Engineer: The target is the CRISPR-associated endoribonuclease Cas2 from Chloroflexota: MVAGQFVVVAYDVPDDRRRERLHKALLNYGTPVQYSLFECLADEEELKRMKKQVQRIIKPRLDHVRYYYLCKACVKRIESTLGPEVAHEVEVLVV

The starting nanobody, numbered sequentially, is: QVQLQESGGGLVQPGGSLRLSCAASGLTSSFNTMSWYRQAPGKERELVATTGFRGGSTQYADSVKGRFTISRDNAKNTVSLQMNSLKPEDTAVYYCNLFNVDDDGYEDYWGQGTQVTVSS

Computed backbone of the complex, before any changes:
Amino acid sequence: MVAGQFVVVAYDVPDDRRRERLHKALLNYGTPVQYSLFECLADEEELKRMKKQVQRIIKPRLDHVRYYYLCKACVKRIESTLGPEVAHEVEVLVV
Amino acid sequence: QVQLQESGGGLVQPGGSLRLSCAASGLTSSFNTMSWYRQAPGKERELVATTGFRGGSTQYADSVKGRFTISRDNAKNTVSLQMNSLKPEDTAVYYCNLFNVDDDGYEDYWGQGTQVTVSS
């Protein structure tokens, strides 16, 4: 019964190989909407798995990852210069 | 244990099309990312296209956008790359890659590669 949580994942990973690995891992949880920015829809267990995978890939002293948890009202207000259809399509992905 | 088998490479004229296929076996989990890379002689291997488990999340190299399409069949553990409007600079060995992250770390698995040659 747990509905998915909308989470924006933003990262700054200078190393090309770690950044590529992180990108590949995040493709299982969401959609890359901009450089180093993913929009994910995942339940609590999927979020735990995602965060563990991120921790396995990054080097905490060098890399930074931020998670923004958005409520449904906030998600409805997402706007994109490419148009409203781009801003809402991320909700289709379920892991 | 995980094995990747590519097929579909060959010789084609400029402007032509090819479809590459990669079948994965020995998987313990379907929660993985599959990609196509290519390597031309004397150059470094480059990412061409990648897709996540659910198929909706894809990314392409700028040089192939609009010409190549990656797709995957999770029931068969197969990823395909449809290559249209081929150019001589697309000539390379194309490699299938499977990237997996589990409790012990992360692993990349690679196929043996399939040659794509674009020339008259």

Analyst: All structures and outcomes here are a model's predictions, plausible but untested by experiment.

Engineer: What does S35→Q do in the binder's CDR1?

Analyst: It ranks about level with the starting design, which remains our template. Glutamine rests against target K24, which serine only grazes, but binder Y37 and N97 lose their hydrogen bonds to that lysine. Gains elsewhere, including a salt bridge from binder R54 to target E46, may offset the losses.

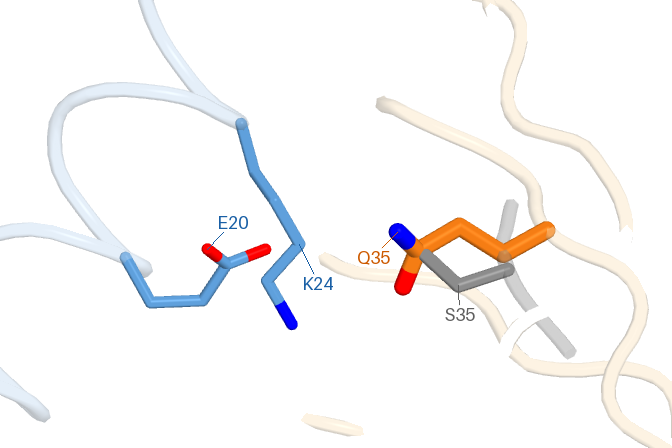
S35→Q near target E20 and K24, with the old side chain gray, the new one orange and target residues blue. The close-ups each come from a single predicted structure, whose polar contacts are dashed; a bond that most other predictions lack is treated as absent in the text.

Engineer: And F31→Y, also in CDR1?

Analyst: This variant ranks higher and becomes the template. Tyrosine gives up phenylalanine's packing with target N28 and V95, but stays against Y29 and R49 and adds a hydrogen bond to R49. Binder R54 also reaches target E46 and the L41 backbone. It does that with S35→Q too, so the new hydroxyl is the likelier source of the gain.

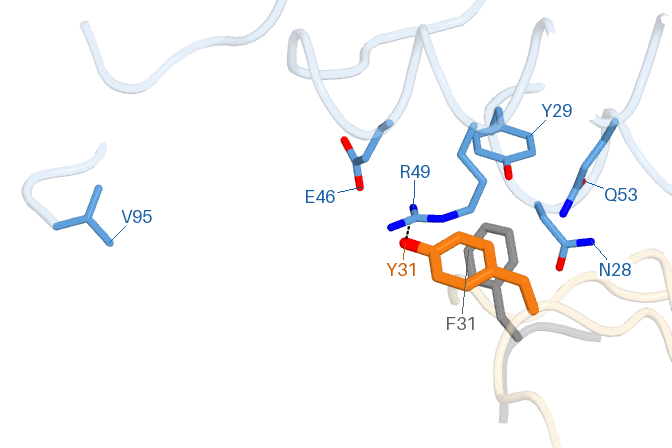
F31→Y among target N28, Y29, E46 and R49.

Engineer: What about T33→A + D104→S + G105→N + D108→W?

Analyst: It ranks far lower, and the model cannot place it reliably. Alanine cannot make T33's side-chain hydrogen bonds to target N28 and the K24 backbone, and tryptophan cannot replace D108's salt bridge to K24. These losses probably matter more than the swaps at 104 and 105, which only skim target R56.

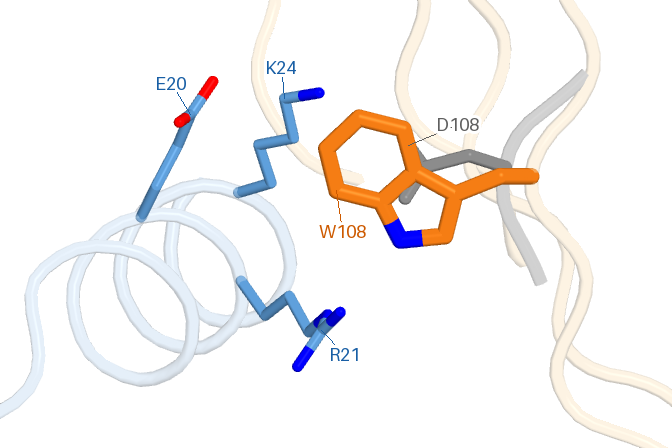
D108→W laid onto the template's pose, near target E20, R21 and K24.

Engineer: How does T33→E + F99→R + D103→E + Y106→E fare?

Analyst: Far lower than the template, with no dependable pose. In CDR3, F99 lies against target R21, K24, A25 and I57, and Y106 against R21, R56 and I57. Aromatic rings suit those nonpolar groups and the carbon stems of the basic residues. Charged replacements plausibly spoil that fit, though no single swap can be blamed.

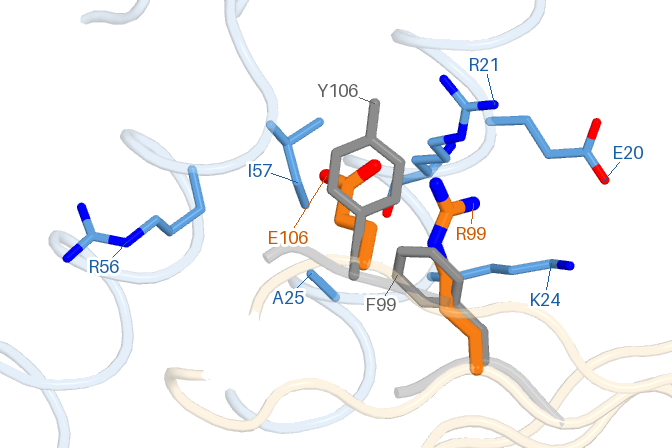
Y106→E and F99→R laid onto the template's pose, near target R21, K24, R56 and I57.

Engineer: And S57→N in CDR2?

Analyst: The ranking hardly moves, so the template stays. Asparagine keeps serine's hydrogen bonds to the backbone of target L27 and G30 and adds one to T31. The extra contact brings no clear benefit.

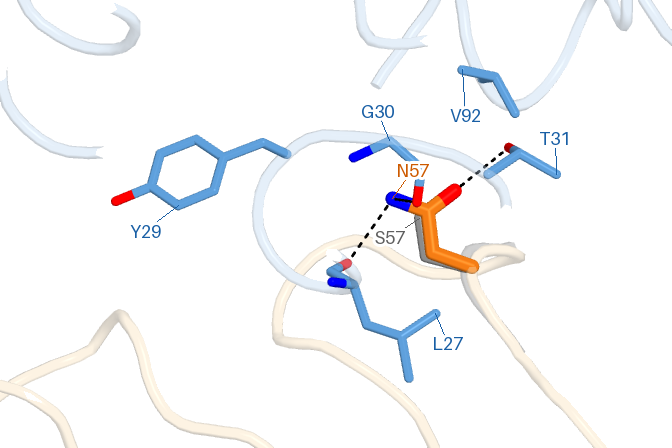
S57→N beside target L27, G30 and T31.

Engineer: What happens with Y31→P + T50→W + R54→M + T58→I?

Analyst: That variant ranks much lower, and its placement is uncertain. Proline removes the ring that meets target Y29 and R49, methionine cannot form a salt bridge with E46, and tryptophan may crowd L27, where the smaller T50 sits. Any of these could contribute.

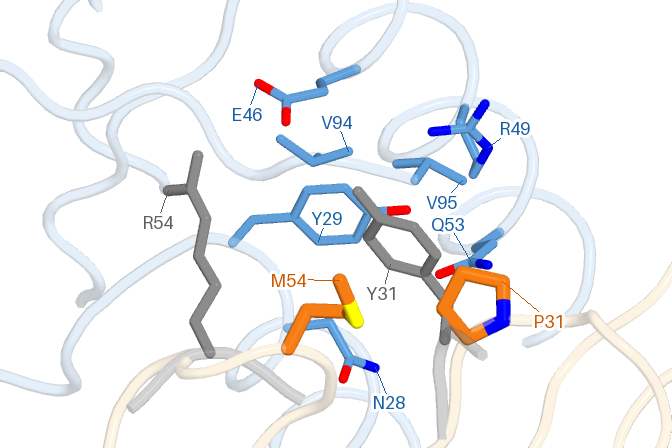
Y31→P and R54→M near target Y29, E46 and R49.

Engineer: And R54→L + Q59→N + F99→P + Y106→D?

Analyst: It falls far below the template, with no trustworthy pose to inspect. It removes the charge facing target E46 and both CDR3 rings beside R21 and I57, and shortens the side chain touching H23 and P32. Proline may also distort CDR3.

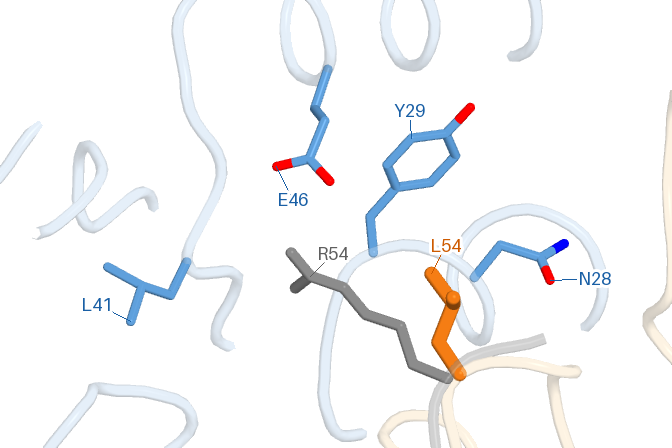
R54→L laid onto the template's pose, near target N28, L41 and E46.

Engineer: Where does Y31→I + N32→L + D102→F + Y106→D land?

Analyst: It ranks lower. I31 loses tyrosine's contacts with target Y29 and R49, while L32 and F102 hardly engage the target, like the residues they replace. D106 makes a salt bridge to target R21 but gives up the ring's packing, and binder D108 loses its bridge to target K24. The new charge pair apparently cannot cover those losses.

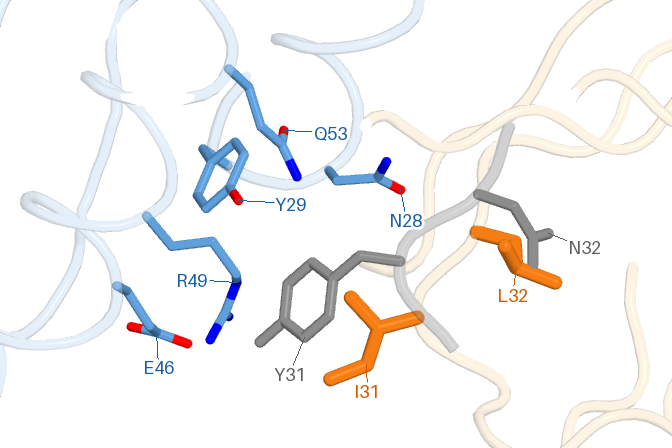
Y31→I and N32→L near target N28, Y29 and R49.

Engineer: What does G52→D do in CDR2?

Analyst: The variant ranks lower. Aspartate presses against target L27 and N28, which glycine only brushes, but binder R54 and S57 lose hydrogen bonds to the target backbone at L41 and G30. A carboxylate may be costly in this snug spot without a charged partner.

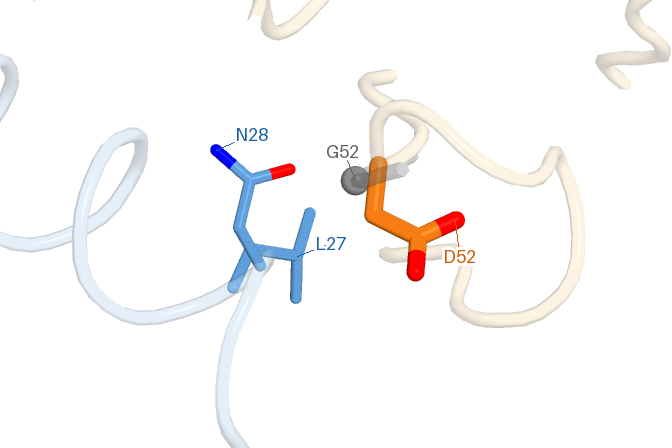
G52→D beside target L27 and N28.

Engineer: And S35→I + R54→K + D102→N + D108→Y?

Analyst: The ranking drops sharply, and the model settles on no convincing pose. Lysine keeps the charge facing target E46 but offers fewer hydrogen-bonding options than arginine, while tyrosine removes the acid paired with target K24. Their separate effects are unknown.

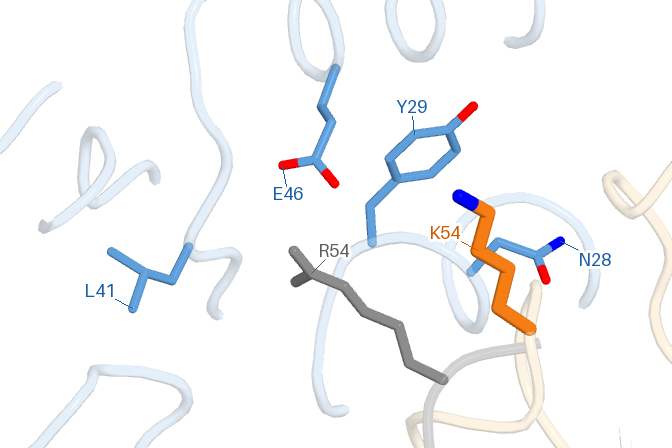
R54→K laid onto the template's pose, near target L41 and E46.

Engineer: How about N97→T in CDR3?

Analyst: It ranks about the same, and the template is unchanged. Threonine loses asparagine's hydrogen bond to target K24 and finds no lasting contact. That bond looks dispensable, perhaps because the lysine has other partners.

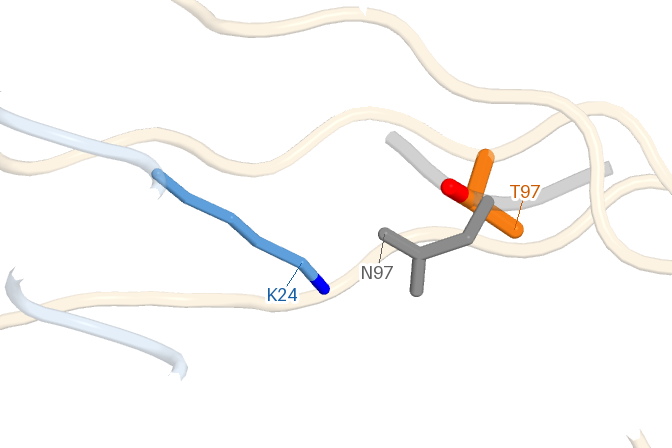
N97→T near target K24.

Engineer: What comes of T28→I + G52→S + S57→N + T58→P?

Analyst: This ranks higher, and all four swaps enter the template. S52 nestles against target L27 and N28 and hydrogen bonds to the L27 backbone, while N57 trades serine's backbone bonds for one to target T31. Binder I28 and P58 make no persistent contact. Binder R54 exchanges its bond to target L41 for one to N28, and binder D108 gains a salt bridge to target R21. Small, neutral S52 is a plausible contributor, but it is never tried alone.

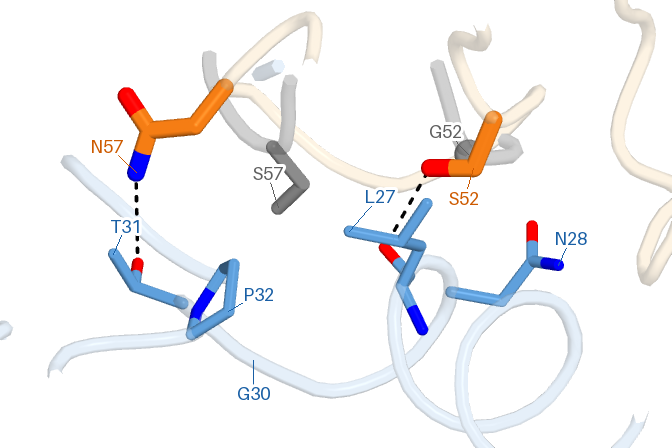
S57→N and G52→S beside target L27, N28 and T31.

Engineer: And S35→E?

Analyst: It ranks far lower. Glutamate forms a salt bridge with target K24, but Y37, in the binder's framework, loses its hydrogen bonds to both K24 and E20. Neutral glutamine, on the starting design, spares the E20 bond and holds its rank. That suggests an added negative charge so near target E20 upsets the network.

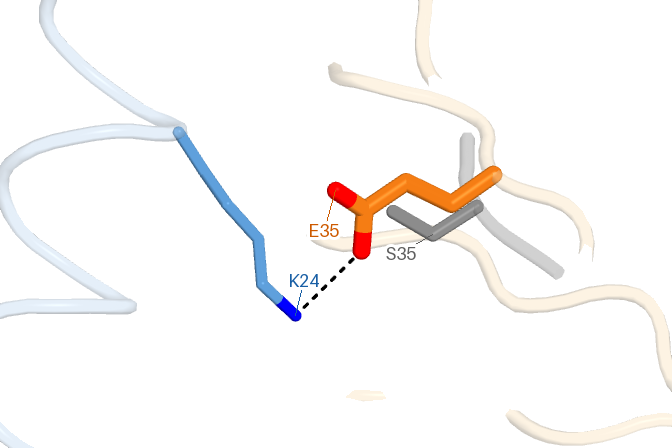
S35→E beside target K24.

Engineer: What about G105→Q in CDR3?

Analyst: Lower than the template. Either residue only grazes target R56, but binder F99 loses touch with target A25. The contacts explain little, though the loop may need glycine's backbone freedom.

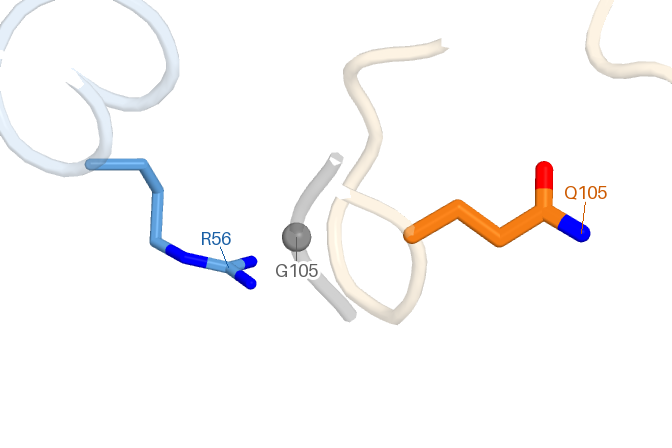
G105→Q near target R56.

Engineer: How does F53→W + G55→S + G56→L + D104→P compare?

Analyst: It ranks lower. Binder residues 53 and 54 lose their backbone hydrogen bonds to target N28, and D103 loses its own to target R56. The new side chains add little, and gains elsewhere, such as binder D102 bonding to target Q53, do not compensate. Replacing glycines and adding proline may reshape both loops.

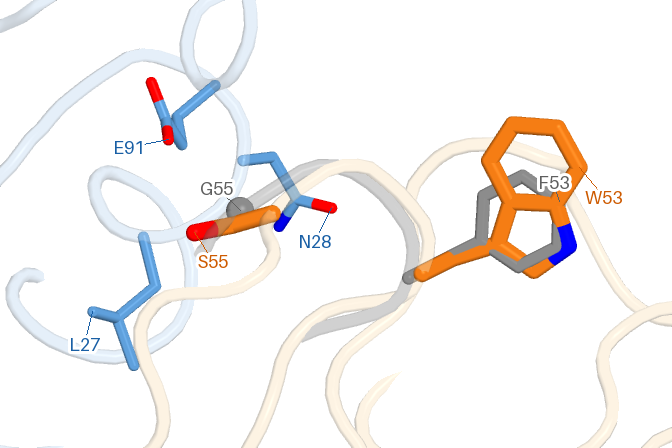
G55→S and F53→W near target L27 and N28.

Engineer: And F99→T?

Analyst: That swap alone ranks far lower. Threonine hydrogen bonds to target K24 but loses the ring's packing across R21, K24, A25 and I57, and binder D108 loses its bridge to target R21. A small polar group seems a poor substitute for broad nonpolar coverage.

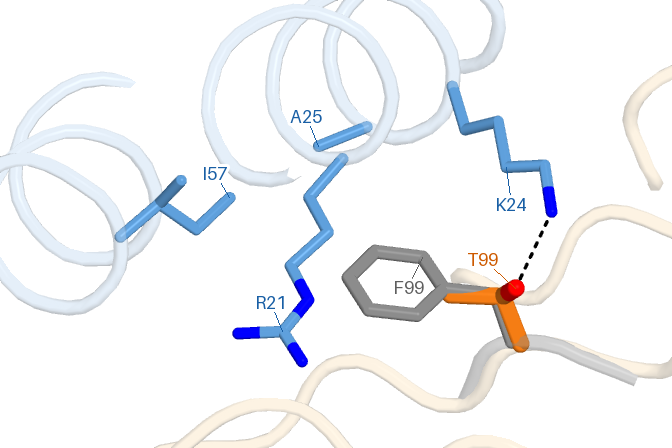
F99→T among target R21, K24, A25 and I57.

Engineer: What does S52→T + F53→L + D104→Q + Y106→N give?

Analyst: A much lower ranking. T52 stays against target L27 and N28 but lacks serine's hydrogen bond, and binder residues 53 and 54 lose their backbone bonds to N28. Q104 remains peripheral. N106 bonds to target R21 through its backbone but loses the ring's packing with R21, R56 and I57. Damage in both loops probably adds up.

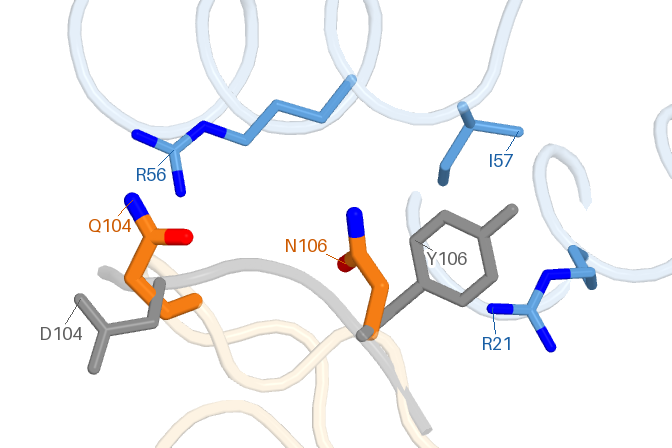
Y106→N and D104→Q near target R21, R56 and I57.

Engineer: Which design is best overall?

Analyst: The one carrying T28→I + F31→Y + G52→S + S57→N + T58→P. It ranks far higher than the start, with a moderately confident predicted interface.

Its sequence is: QVQLQESGGGLVQPGGSLRLSCAASGLISSYNTMSWYRQAPGKERELVATTSFRGGNPQYADSVKGRFTISRDNAKNTVSLQMNSLKPEDTAVYYCNLFNVDDDGYEDYWGQGTQVTVSS

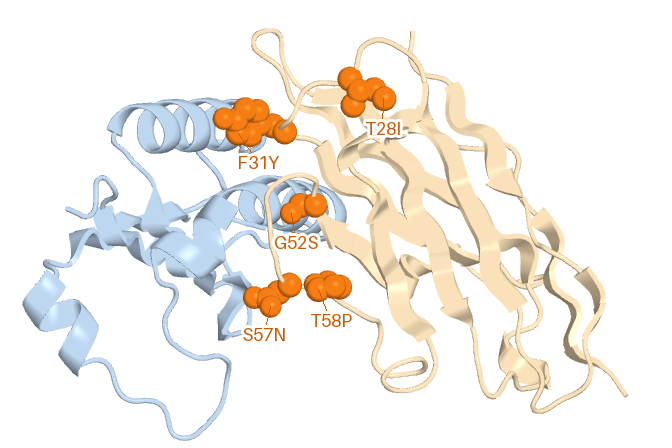
The final complex, with the target pale blue, the binder pale orange and side chains that differ from the start as orange spheres.

Engineer: So what does this target want from a binder?

Analyst: The predictions favor aromatic rings against its helices. Single swaps support binder F99 over target R21, K24, A25 and I57, and binder Y31 against target Y29 and R49, its hydroxyl also reaching E46 in the final design. Binder Y106 looks useful too, though it only changes alongside other swaps.

Around the rings, the favored design pairs binder D108 with target R21 and K24, binder R54 with target E46, and binder Y37 with target E20 and K24. Small polar side chains at binder 33 and 52 hydrogen bond along target K24, L27 and N28.

The predictions argue against acids at binder 35 or 52, replacing G105 with a larger residue, and trading ring packing for an isolated polar contact. A new hydrogen bond or salt bridge is not expected to improve binding if it disrupts the contacts around it.